The starting design is an antibody Fv that sits against helices and an adjoining loop of a MarR-family transcriptional regulator from Bacillaceae. Every structure and outcome here is computed, so the verdicts reflect predictions rather than measured affinities.

Target: MDNIKSKDILHLYNQKYRYFNKEMNQRLRKYDLYASQWAILYCLDQSGPLTQTDIWKYLNIEAPTVTRTLSRLEKNGWVERLPGEDKREKMIYLTEEAKKELPNVKITMKQFDDDMLQQLDQNERKLLYQLLSKLTSEV

Starting design: VH: QITLKESGPTLVKPTQTLTLTCTFSGFSLDANYMDVSWIRQPPGKALEWLASIDDVDDKLNNPSLKSRLTVTKDTSKNQVVLTMTNMDPVDTATYYCARTQGEDEDNRYFDIWGQGTLVTVSS VL: DIQMTQSPSSLSTSVGDRVTITCRASQDINDDLAWYQQKPGKAPKLLIYAADTLESGVASRFSGSGSGTDFTFTISSLQPEDVATYFCQQYKSLPLTFGQGTKLEIK

Predicted structure:
């Protein structure tokens, strides 16, 4: 059995992550969207309205990065910031225009998901999910 | 085809303020992840990053020069402007504007460069 | 600030030779490293990003490797048009910093 070093696993992960983002951006281009923007939109679609804090904690992304990405999404008409029940922090909502377009983006991104995982059978996908879930999330 | 071009004075006297303009063609300054930096290269020395501004007006600067630098943009003219105060002979360099790769804001490497403009600071 | 140290400062070799240039970061920068080619009187040209990923349209004889603090740039078979100065740049943290360059010449 070959010894796979910890750095080799993490290096391979980084290479795959970069490739996935490149492919994702290429397919999202027709919607004038980017992988980082899609991550937020998908989060809002699945969870409903969220605060900016909810978003960066859920996605494990730095708060200033989320702020700038939301500004781009707002500028381009995908989200809006409105007072929630707790007026201390605004809630992020999908716009009506975004809700109309999002089904098309989801179809495109479903095809991306299928293409990226096409060489894995269902057992391998289950195992991969389990292994990723075991990785350290907080230190 | 995306291109960037620097313009401004080629000779500046000590203590004067330098104003350089970067003019873009082939894209809009409002485009997502449109991040432009100013970078200089003193003769025979390494490149030095100065400042940047992006499509949502987020501004960054090199802390060593922070009080001397102002970066602004004019979206209607497709221009980014650098202002650098209190010029000194050590500031003699070729000044470049460059686009940060346009896929995200985390990976700040430069995929498109202007041709550069030499600015000499001399009495 | 993260300092980038390149070696050698200059290199003279023959067409067809393998060229190796190194870049060392003063701190761990993971894979956040780019390599540029700069010909005399010209702006830098991006060759490699993420330490090992070739920019689109760049010849396959150029390659990069390394992670953490030690990085290597390689030209597998030197061509006459490769005469230039080569720079590394880290983008792990601000301020963005560059190596001082390696001037490559042909004997």
């Amino acid at each position: 059995m070959d010894n796979i070093k910890s750095k080799d696993i993490l290096h391979l992960y980084n290479q795959k992550y970069r490739y996935f983002n490149k492919e994702m951006n290429q397919r999202l281009r027709k919607y004038d969207l980017y992988a980082s923007q899609w991550a937020i939109l998908y989060c809002l679609d699945q969870s409903g309205p969220l605060t900016q804090t909810d978003i960066w904690k859920y996605l494990n992304i730095e708060a200033p990065t989320v702020t700038r990405t939301l500004s781009r999404l707002e500028k381009n008409g995908w989200v809006e910031r409105l007072p929630g029940e707790d007026k201390r922090e605004k809630m992020i909502y999908l716009t009506e225009e975004a809700k109309k377009e999002l089904p098309n983006v989801k179809i495109t991104m479903k095809q991306f998901d299928d293409d990226m995982l096409q060489q894995l059978d269902q057992n391998e996908r289950k195992l991969l999910y389990q292994l990723l879930s075991k990785l350290t999330s907080e230190v | 085809q995306i291109t960037l071009k620097e313009s401004g004075p080629t000779l500046v006297k000590p203590t004067q303020t330098l104003t350089l303009t970067c003019t873009f063609s082939g894209f809009s300054l409002d485009a997502n992840y449109m991040d432009v930096s100013w970078i200089r290269q003193p003769p025979g020395k390494a490149l030095e990053w100065l400042a940047s501004i992006d499509d949502v007006d987020d501004k960054l600067n090199n802390p060593s020069l922070k009080s001397r630098l102002t970066v602004t943009k004019d979206t209607s003219k497709n221009q980014v402007v650098l202002t650098m105060t209190n010029m000194d002979p050590v500031d003699t360099a070729t000044y470049y504007c460059a686009r940060t790769q346009g896929e995200d804001e985390d990976n700040r490497y430069f995929d498109i460069w202007g041709q550069g403009t030499l600015v000499t600071v001399s009495s | 600030d993260i300092q980038m140290t390149q070696s050698p400062s200059s290199l003279s070799t023959s067409v067809g030779d393998r060229v190796t240039i190194t870049c060392r970061a003063s701190q761990d920068i993971n894979d956040d490293l780019a390599w540029y080619q700069q010909k005399p009187g010209k702006a830098p040209k991006l060759l490699i990003y993420a330490a090992d990923t070739l920019e689109s349209g760049v010849a396959s004889r150029f390659s990069g490797s390394g992670s953490g603090t030690d990085f290597t740039f390689t030209i597998s078979s030197l061509q006459p048009e490769d005469v230039a100065t080569y720079f590394c740049q880290q983008y792990k943290s601000l301020p963005l910093t560059f190596g001082q360059g390696t001037k490559l010449e042909i004997k």

Binder residues carry H: for the heavy chain or L: for the light chain, and target residues have no prefix. Numbering is sequential along each chain and follows no antibody scheme.

The target presents a basic patch of Arg68, Arg72 and Lys75. In CDR-H2, H:Asp54, H:Asp55 and H:Asp58 form salt bridges with it, while H:Val56 rests against the same helix. In CDR-H1, H:Asn32 and H:Tyr33 lie against the loop residue Tyr34. CDR-H3 reaches Asn25 through H:Glu103 and both arginines through H:Glu105, and L:Asp31 pairs with Arg18.

Binding-wise, the H:Val56→Ala mutant is predicted to be severely impaired relative to the reference, meaning the best design so far, here the starting one. Valine lies against Arg68, Ser71 and Arg72, whereas alanine yields no reliable model of the complex. Arginine has a hydrocarbon stem beneath its charged tip, and alanine is probably too short to cover those stems. The change is dropped.

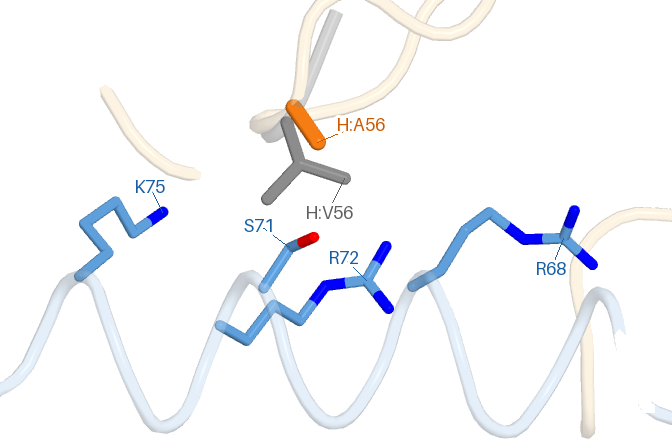
H:Val56→Ala laid onto the reference pose, with the old side chain gray, the new one orange, and target residues Arg68, Ser71, Arg72 and Lys75 blue. Throughout, dashed lines are the polar contacts of just the one model drawn; only those that persist from model to model count as bonds in the text.

For H:Val56→Glu with H:Gly102→Ile, the computed verdict is a large loss. In the reference, the valine covers the helix and the glycine only grazes Tyr34; the mutant cannot be placed with confidence. Glutamate puts charge on a nonpolar contact, and isoleucine adds bulk and restricts the CDR-H3 backbone. Either could be responsible, and neither is kept.

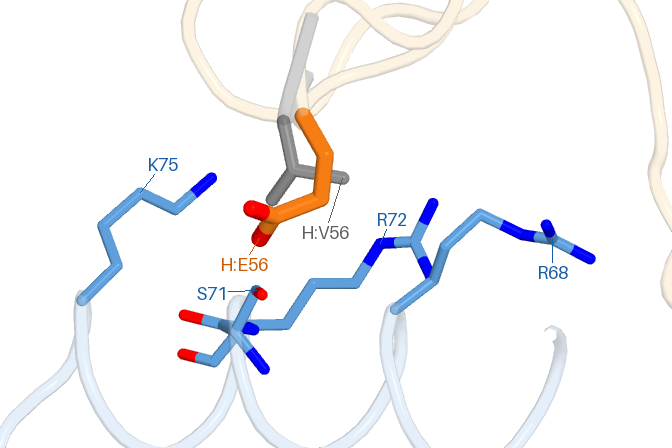
H:Val56→Glu laid onto the reference pose, beside Arg68, Ser71, Arg72 and Lys75.

With H:Glu105→Tyr, predicted affinity falls sharply relative to the reference. The glutamate lies along Arg68 and forms salt bridges with it and Arg72, while the tyrosine mutant has no dependable bound arrangement. A large neutral ring presumably cannot replace that charge pairing, so glutamate stays.

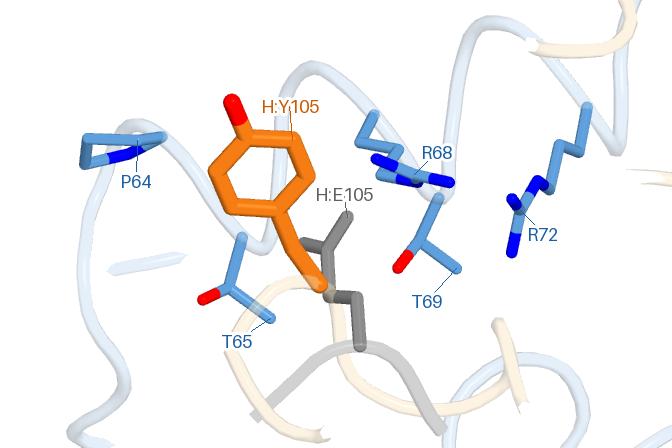
H:Glu105→Tyr with Pro64, Thr65, Arg68, Thr69 and Arg72.

Benchmarked against the reference, H:Val56→Ile ranks higher for predicted binding. Isoleucine touches Arg68, Ser71 and Arg72 just as valine does, and elsewhere H:Asn32 gains a hydrogen bond to the backbone of the target's Asp32. The extra carbon plausibly fills the space along the helix more completely. This mutant becomes the reference.

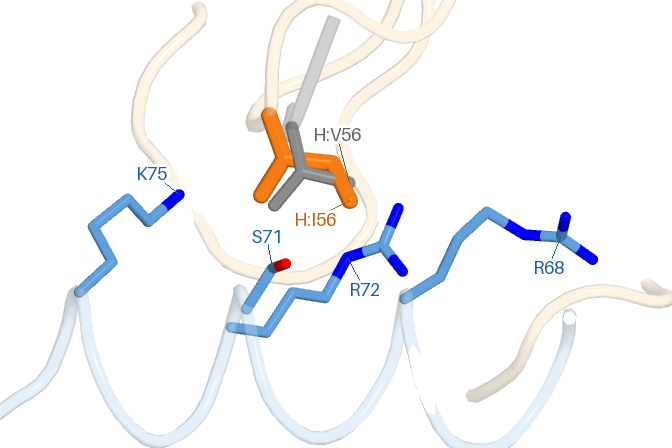
H:Val56→Ile with Arg68, Ser71, Arg72 and Lys75.

In modelled binding, the H:Ile56→Leu mutant is essentially unchanged. Leucine meets the same helix residues. Elsewhere, the new H:Asn32 hydrogen bond and a contact between H:Glu103 and Tyr34 disappear, but so does a close approach between the like charges of H:Arg108 and Arg68. At this size, nonpolar bulk seems to matter more than branching. The reference keeps isoleucine.

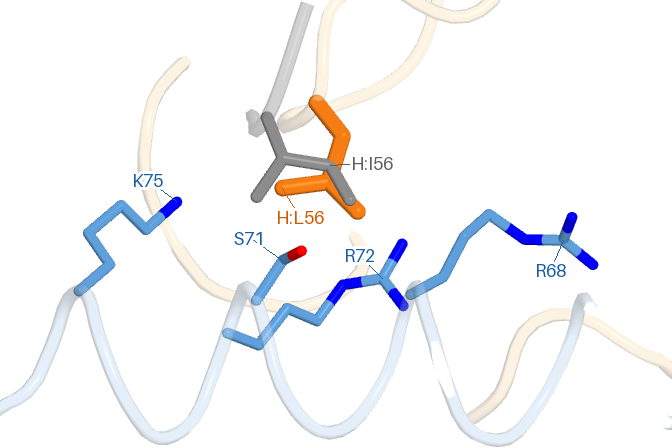
H:Ile56→Leu with Arg68, Ser71, Arg72 and Lys75.

For H:Glu103→Met, the predicted verdict is a heavy loss. Glutamate hydrogen-bonds to Asn25 and leans on Tyr34, but with methionine no trustworthy complex emerges. Methionine offers similar reach without the carboxylate, which suggests that polarity or negative charge matters here. The reference stands.

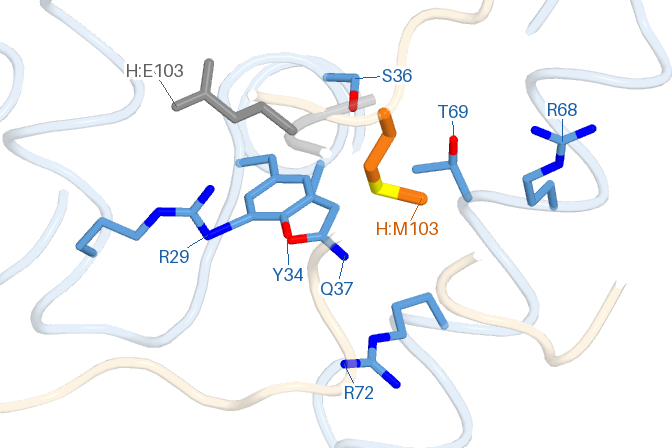
H:Glu103→Met with Arg29, Tyr34, Ser36, Gln37, Arg68, Thr69 and Arg72.

With H:Tyr33→Gly, expected affinity rises above that of the reference. The tyrosine lies against Tyr34 and Arg72 and hydrogen-bonds to Ser36, whereas glycine merely brushes Arg72. Other residues adjust: H:Asn32 gains a backbone hydrogen bond to Tyr34, H:Asp55 settles against Lys75, and H:Glu103 against Gln37. Meanwhile H:Glu103 loses its bond to Asn25, and H:Glu105 its salt bridge with Arg72.

Removing the ring may let its neighbours seat better, so a side chain with good contacts of its own can still be a net cost. Glycine is carried forward.

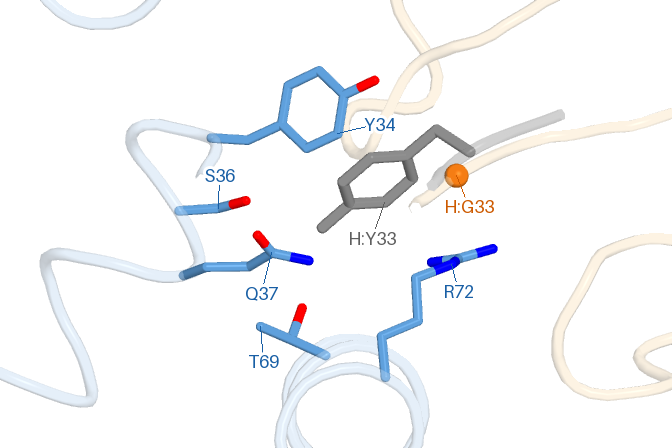
H:Tyr33→Gly with Tyr34, Ser36, Gln37, Thr69 and Arg72.

Set against this reference, H:Asp54→Glu with H:Asp58→Asn ranks far lower for computed binding. H:Glu54 preserves the salt bridge to Arg72, but neutral H:Asn58 loses the one to Arg68 and scarcely reaches that residue. H:Asp55 also gives up its packing against Lys75, and H:Glu103 against Tyr34 and Gln37. New salt bridges, from H:Asp35 to Arg72 and H:Asp106 to Arg68, do not compensate. The added length, the lost charge or both may disturb the fit, and both changes are dropped.

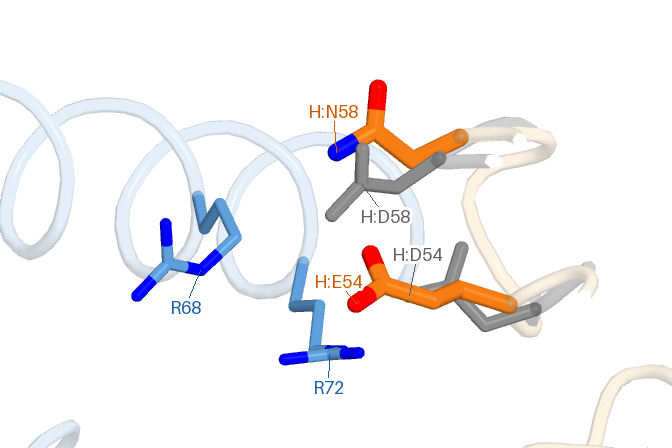
H:Asp54→Glu and H:Asp58→Asn with Arg68 and Arg72.

Predicted binding of the mutant combining H:Asp35→Ala and H:Asn107→Ser is improved. Neither position has a persistent target contact before or after. Instead, H:Glu103 leaves Tyr34, Gln37 and Thr69 to rest against Lys22 and form a backbone hydrogen bond with Asn25, while H:Asp104 gains a hydrogen bond to Asn21. The benefit appears indirect, perhaps through a reshaped CDR-H3, and cannot be assigned to either change alone. Both enter the reference.

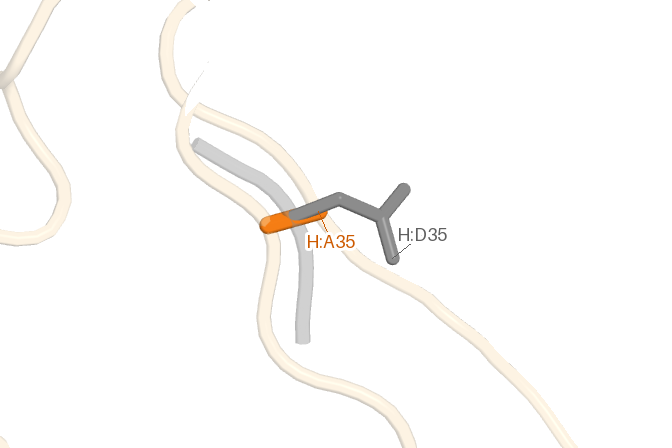
H:Asp35→Ala, with no target residue near enough to be drawn.

For H:Asp58→Tyr, the computed verdict is roughly neutral. Aspartate both lies against Arg68 and pairs with its charge, while tyrosine keeps only the packing. An aromatic ring against arginine may make up for the missing salt bridge, so charge at this position looks dispensable. The reference retains aspartate.

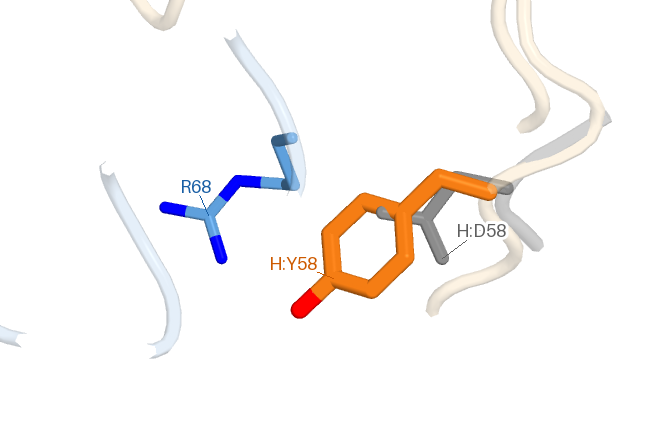
H:Asp58→Tyr with Arg68.

With H:Glu103→Leu, modelled affinity falls far below that of the reference. The glutamate now touches Lys22 and has a backbone hydrogen bond with Asn25; the leucine mutant finds no convincing placement. Leucine could in principle supply both contacts, so they do not fully explain the loss. Taken with methionine, the result suggests a need for a polar or acidic side chain, and glutamate stays.

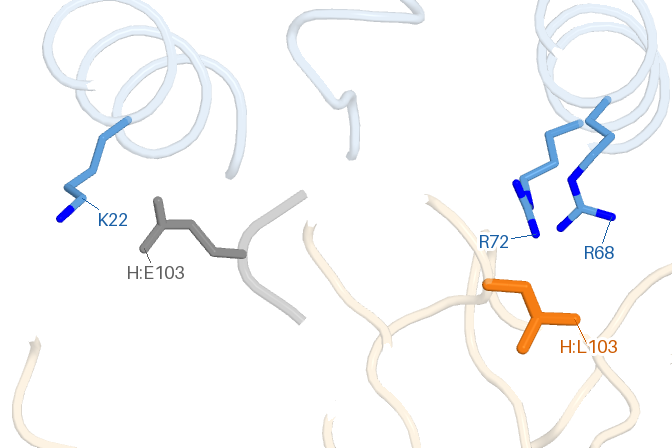
H:Glu103→Leu laid onto the reference pose, with Lys22, Arg68 and Arg72.

Compared with the reference, H:Ile56→Ser ranks far lower for predicted binding. Isoleucine covers Arg68, Ser71 and Arg72, but with serine the binder's position is uncertain. Being both short and polar, serine probably offers too little nonpolar surface, and it is not kept.

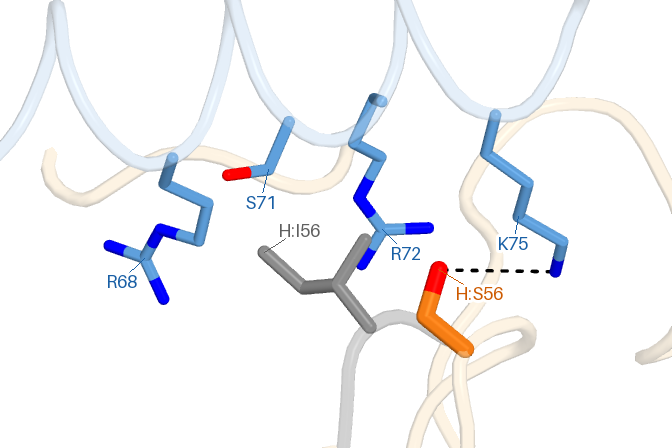
H:Ile56→Ser with Arg68, Ser71, Arg72 and Lys75.

Binding-wise, the H:Ile56→Gln mutant is expected to be greatly impaired. Isoleucine's fit against the helix gives way to a complex too uncertain to interpret. Glutamine has ample length but ends in a polar amide, so size alone appears insufficient. Isoleucine remains.

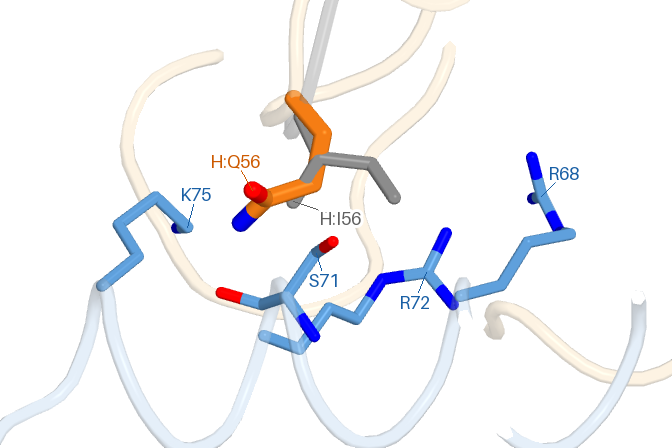
H:Ile56→Gln laid onto the reference pose, beside Arg68, Ser71, Arg72 and Lys75.

For H:Asn32→Gly with H:Asp106→Gly, the predicted verdict is a large loss. In the reference, the asparagine nestles against Tyr34 and hydrogen-bonds with Asp32, Tyr34, Gln37 and Asn76, while the aspartate forms salt bridges with Arg68 and Arg72. The mutant has no credible bound model. Glycines remove both side chains and may loosen both loops, but their effects cannot be separated. Neither is adopted.

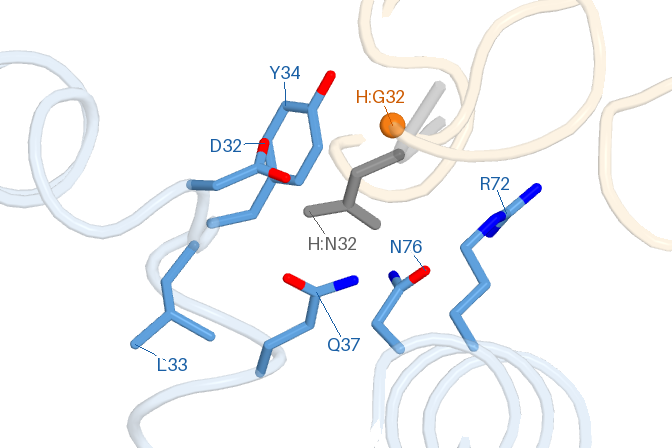
H:Asn32→Gly laid onto the reference pose, with Asp32, Leu33, Tyr34, Gln37, Arg72 and Asn76.

With H:Asn32→Trp and H:Arg108→Asp together, computed affinity falls steeply, and the mutant cannot be reliably positioned. H:Arg108 sits near the like-charged Arg68, so an acid there looks reasonable on paper. Tryptophan, however, is unlikely to reproduce the asparagine's compact hydrogen-bond network. That may outweigh any benefit, or the charge reversal may itself do harm. The reference is retained.

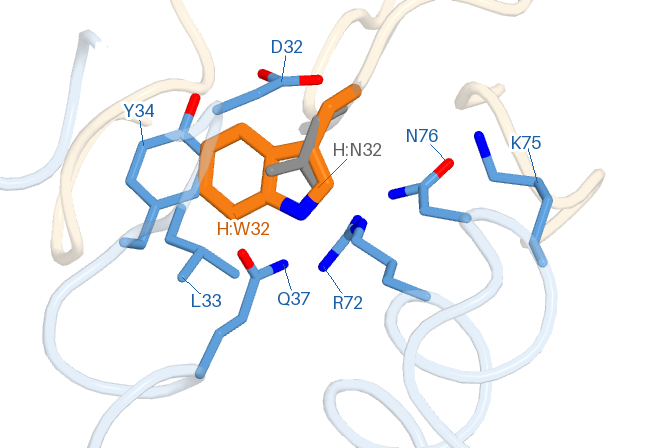
H:Asn32→Trp laid onto the reference pose, with Asp32, Leu33, Tyr34, Gln37, Arg72, Lys75 and Asn76.

The best design overall carries H:Tyr33→Gly, H:Asp35→Ala, H:Val56→Ile and H:Asn107→Ser. It ranks far above the start for predicted binding, and its interface is modelled with confidence.

Final design: VH: QITLKESGPTLVKPTQTLTLTCTFSGFSLDANGMAVSWIRQPPGKALEWLASIDDIDDKLNNPSLKSRLTVTKDTSKNQVVLTMTNMDPVDTATYYCARTQGEDEDSRYFDIWGQGTLVTVSS VL: DIQMTQSPSSLSTSVGDRVTITCRASQDINDDLAWYQQKPGKAPKLLIYAADTLESGVASRFSGSGSGTDFTFTISSLQPEDVATYFCQQYKSLPLTFGQGTKLEIK

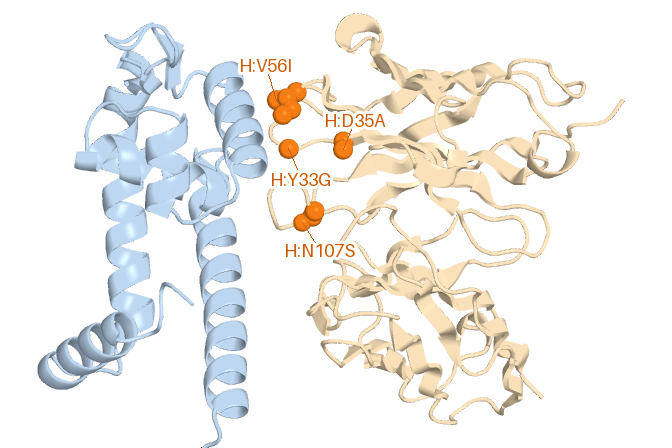
The whole final complex, with the target pale blue, the binder pale orange, and side chains that differ from the start as orange spheres.

Against this target, the predictions favor acidic side chains around Arg68 and Arg72, supplied by H:Asp54, H:Asp55, H:Asp58, H:Glu105 and H:Asp106, although tyrosine serves about as well at H:58. Among those acids, H:56 needs a sizeable aliphatic residue, isoleucine or leucine. Polar contacts extend the interface: H:Asn32 engages the target's loop, Gln37 and Asn76; H:Glu105 also bonds to Ser36, Gln37 and Thr69; and H:Glu103 and H:Asp104 meet the helix bearing Asn21, Lys22 and Asn25. L:Asp31 and L:Asp52 pair with Arg18, though no mutant tests them.

The predictions also favor glycine over tyrosine at H:33, and H:Ala35 together with H:Ser107. They argue against small or polar residues at H:56, nonpolar replacements for H:Glu103 and tyrosine at H:105. Replacing H:Asn32 or H:Asp106, or lengthening H:Asp54, also looks risky, although that evidence comes only from paired changes.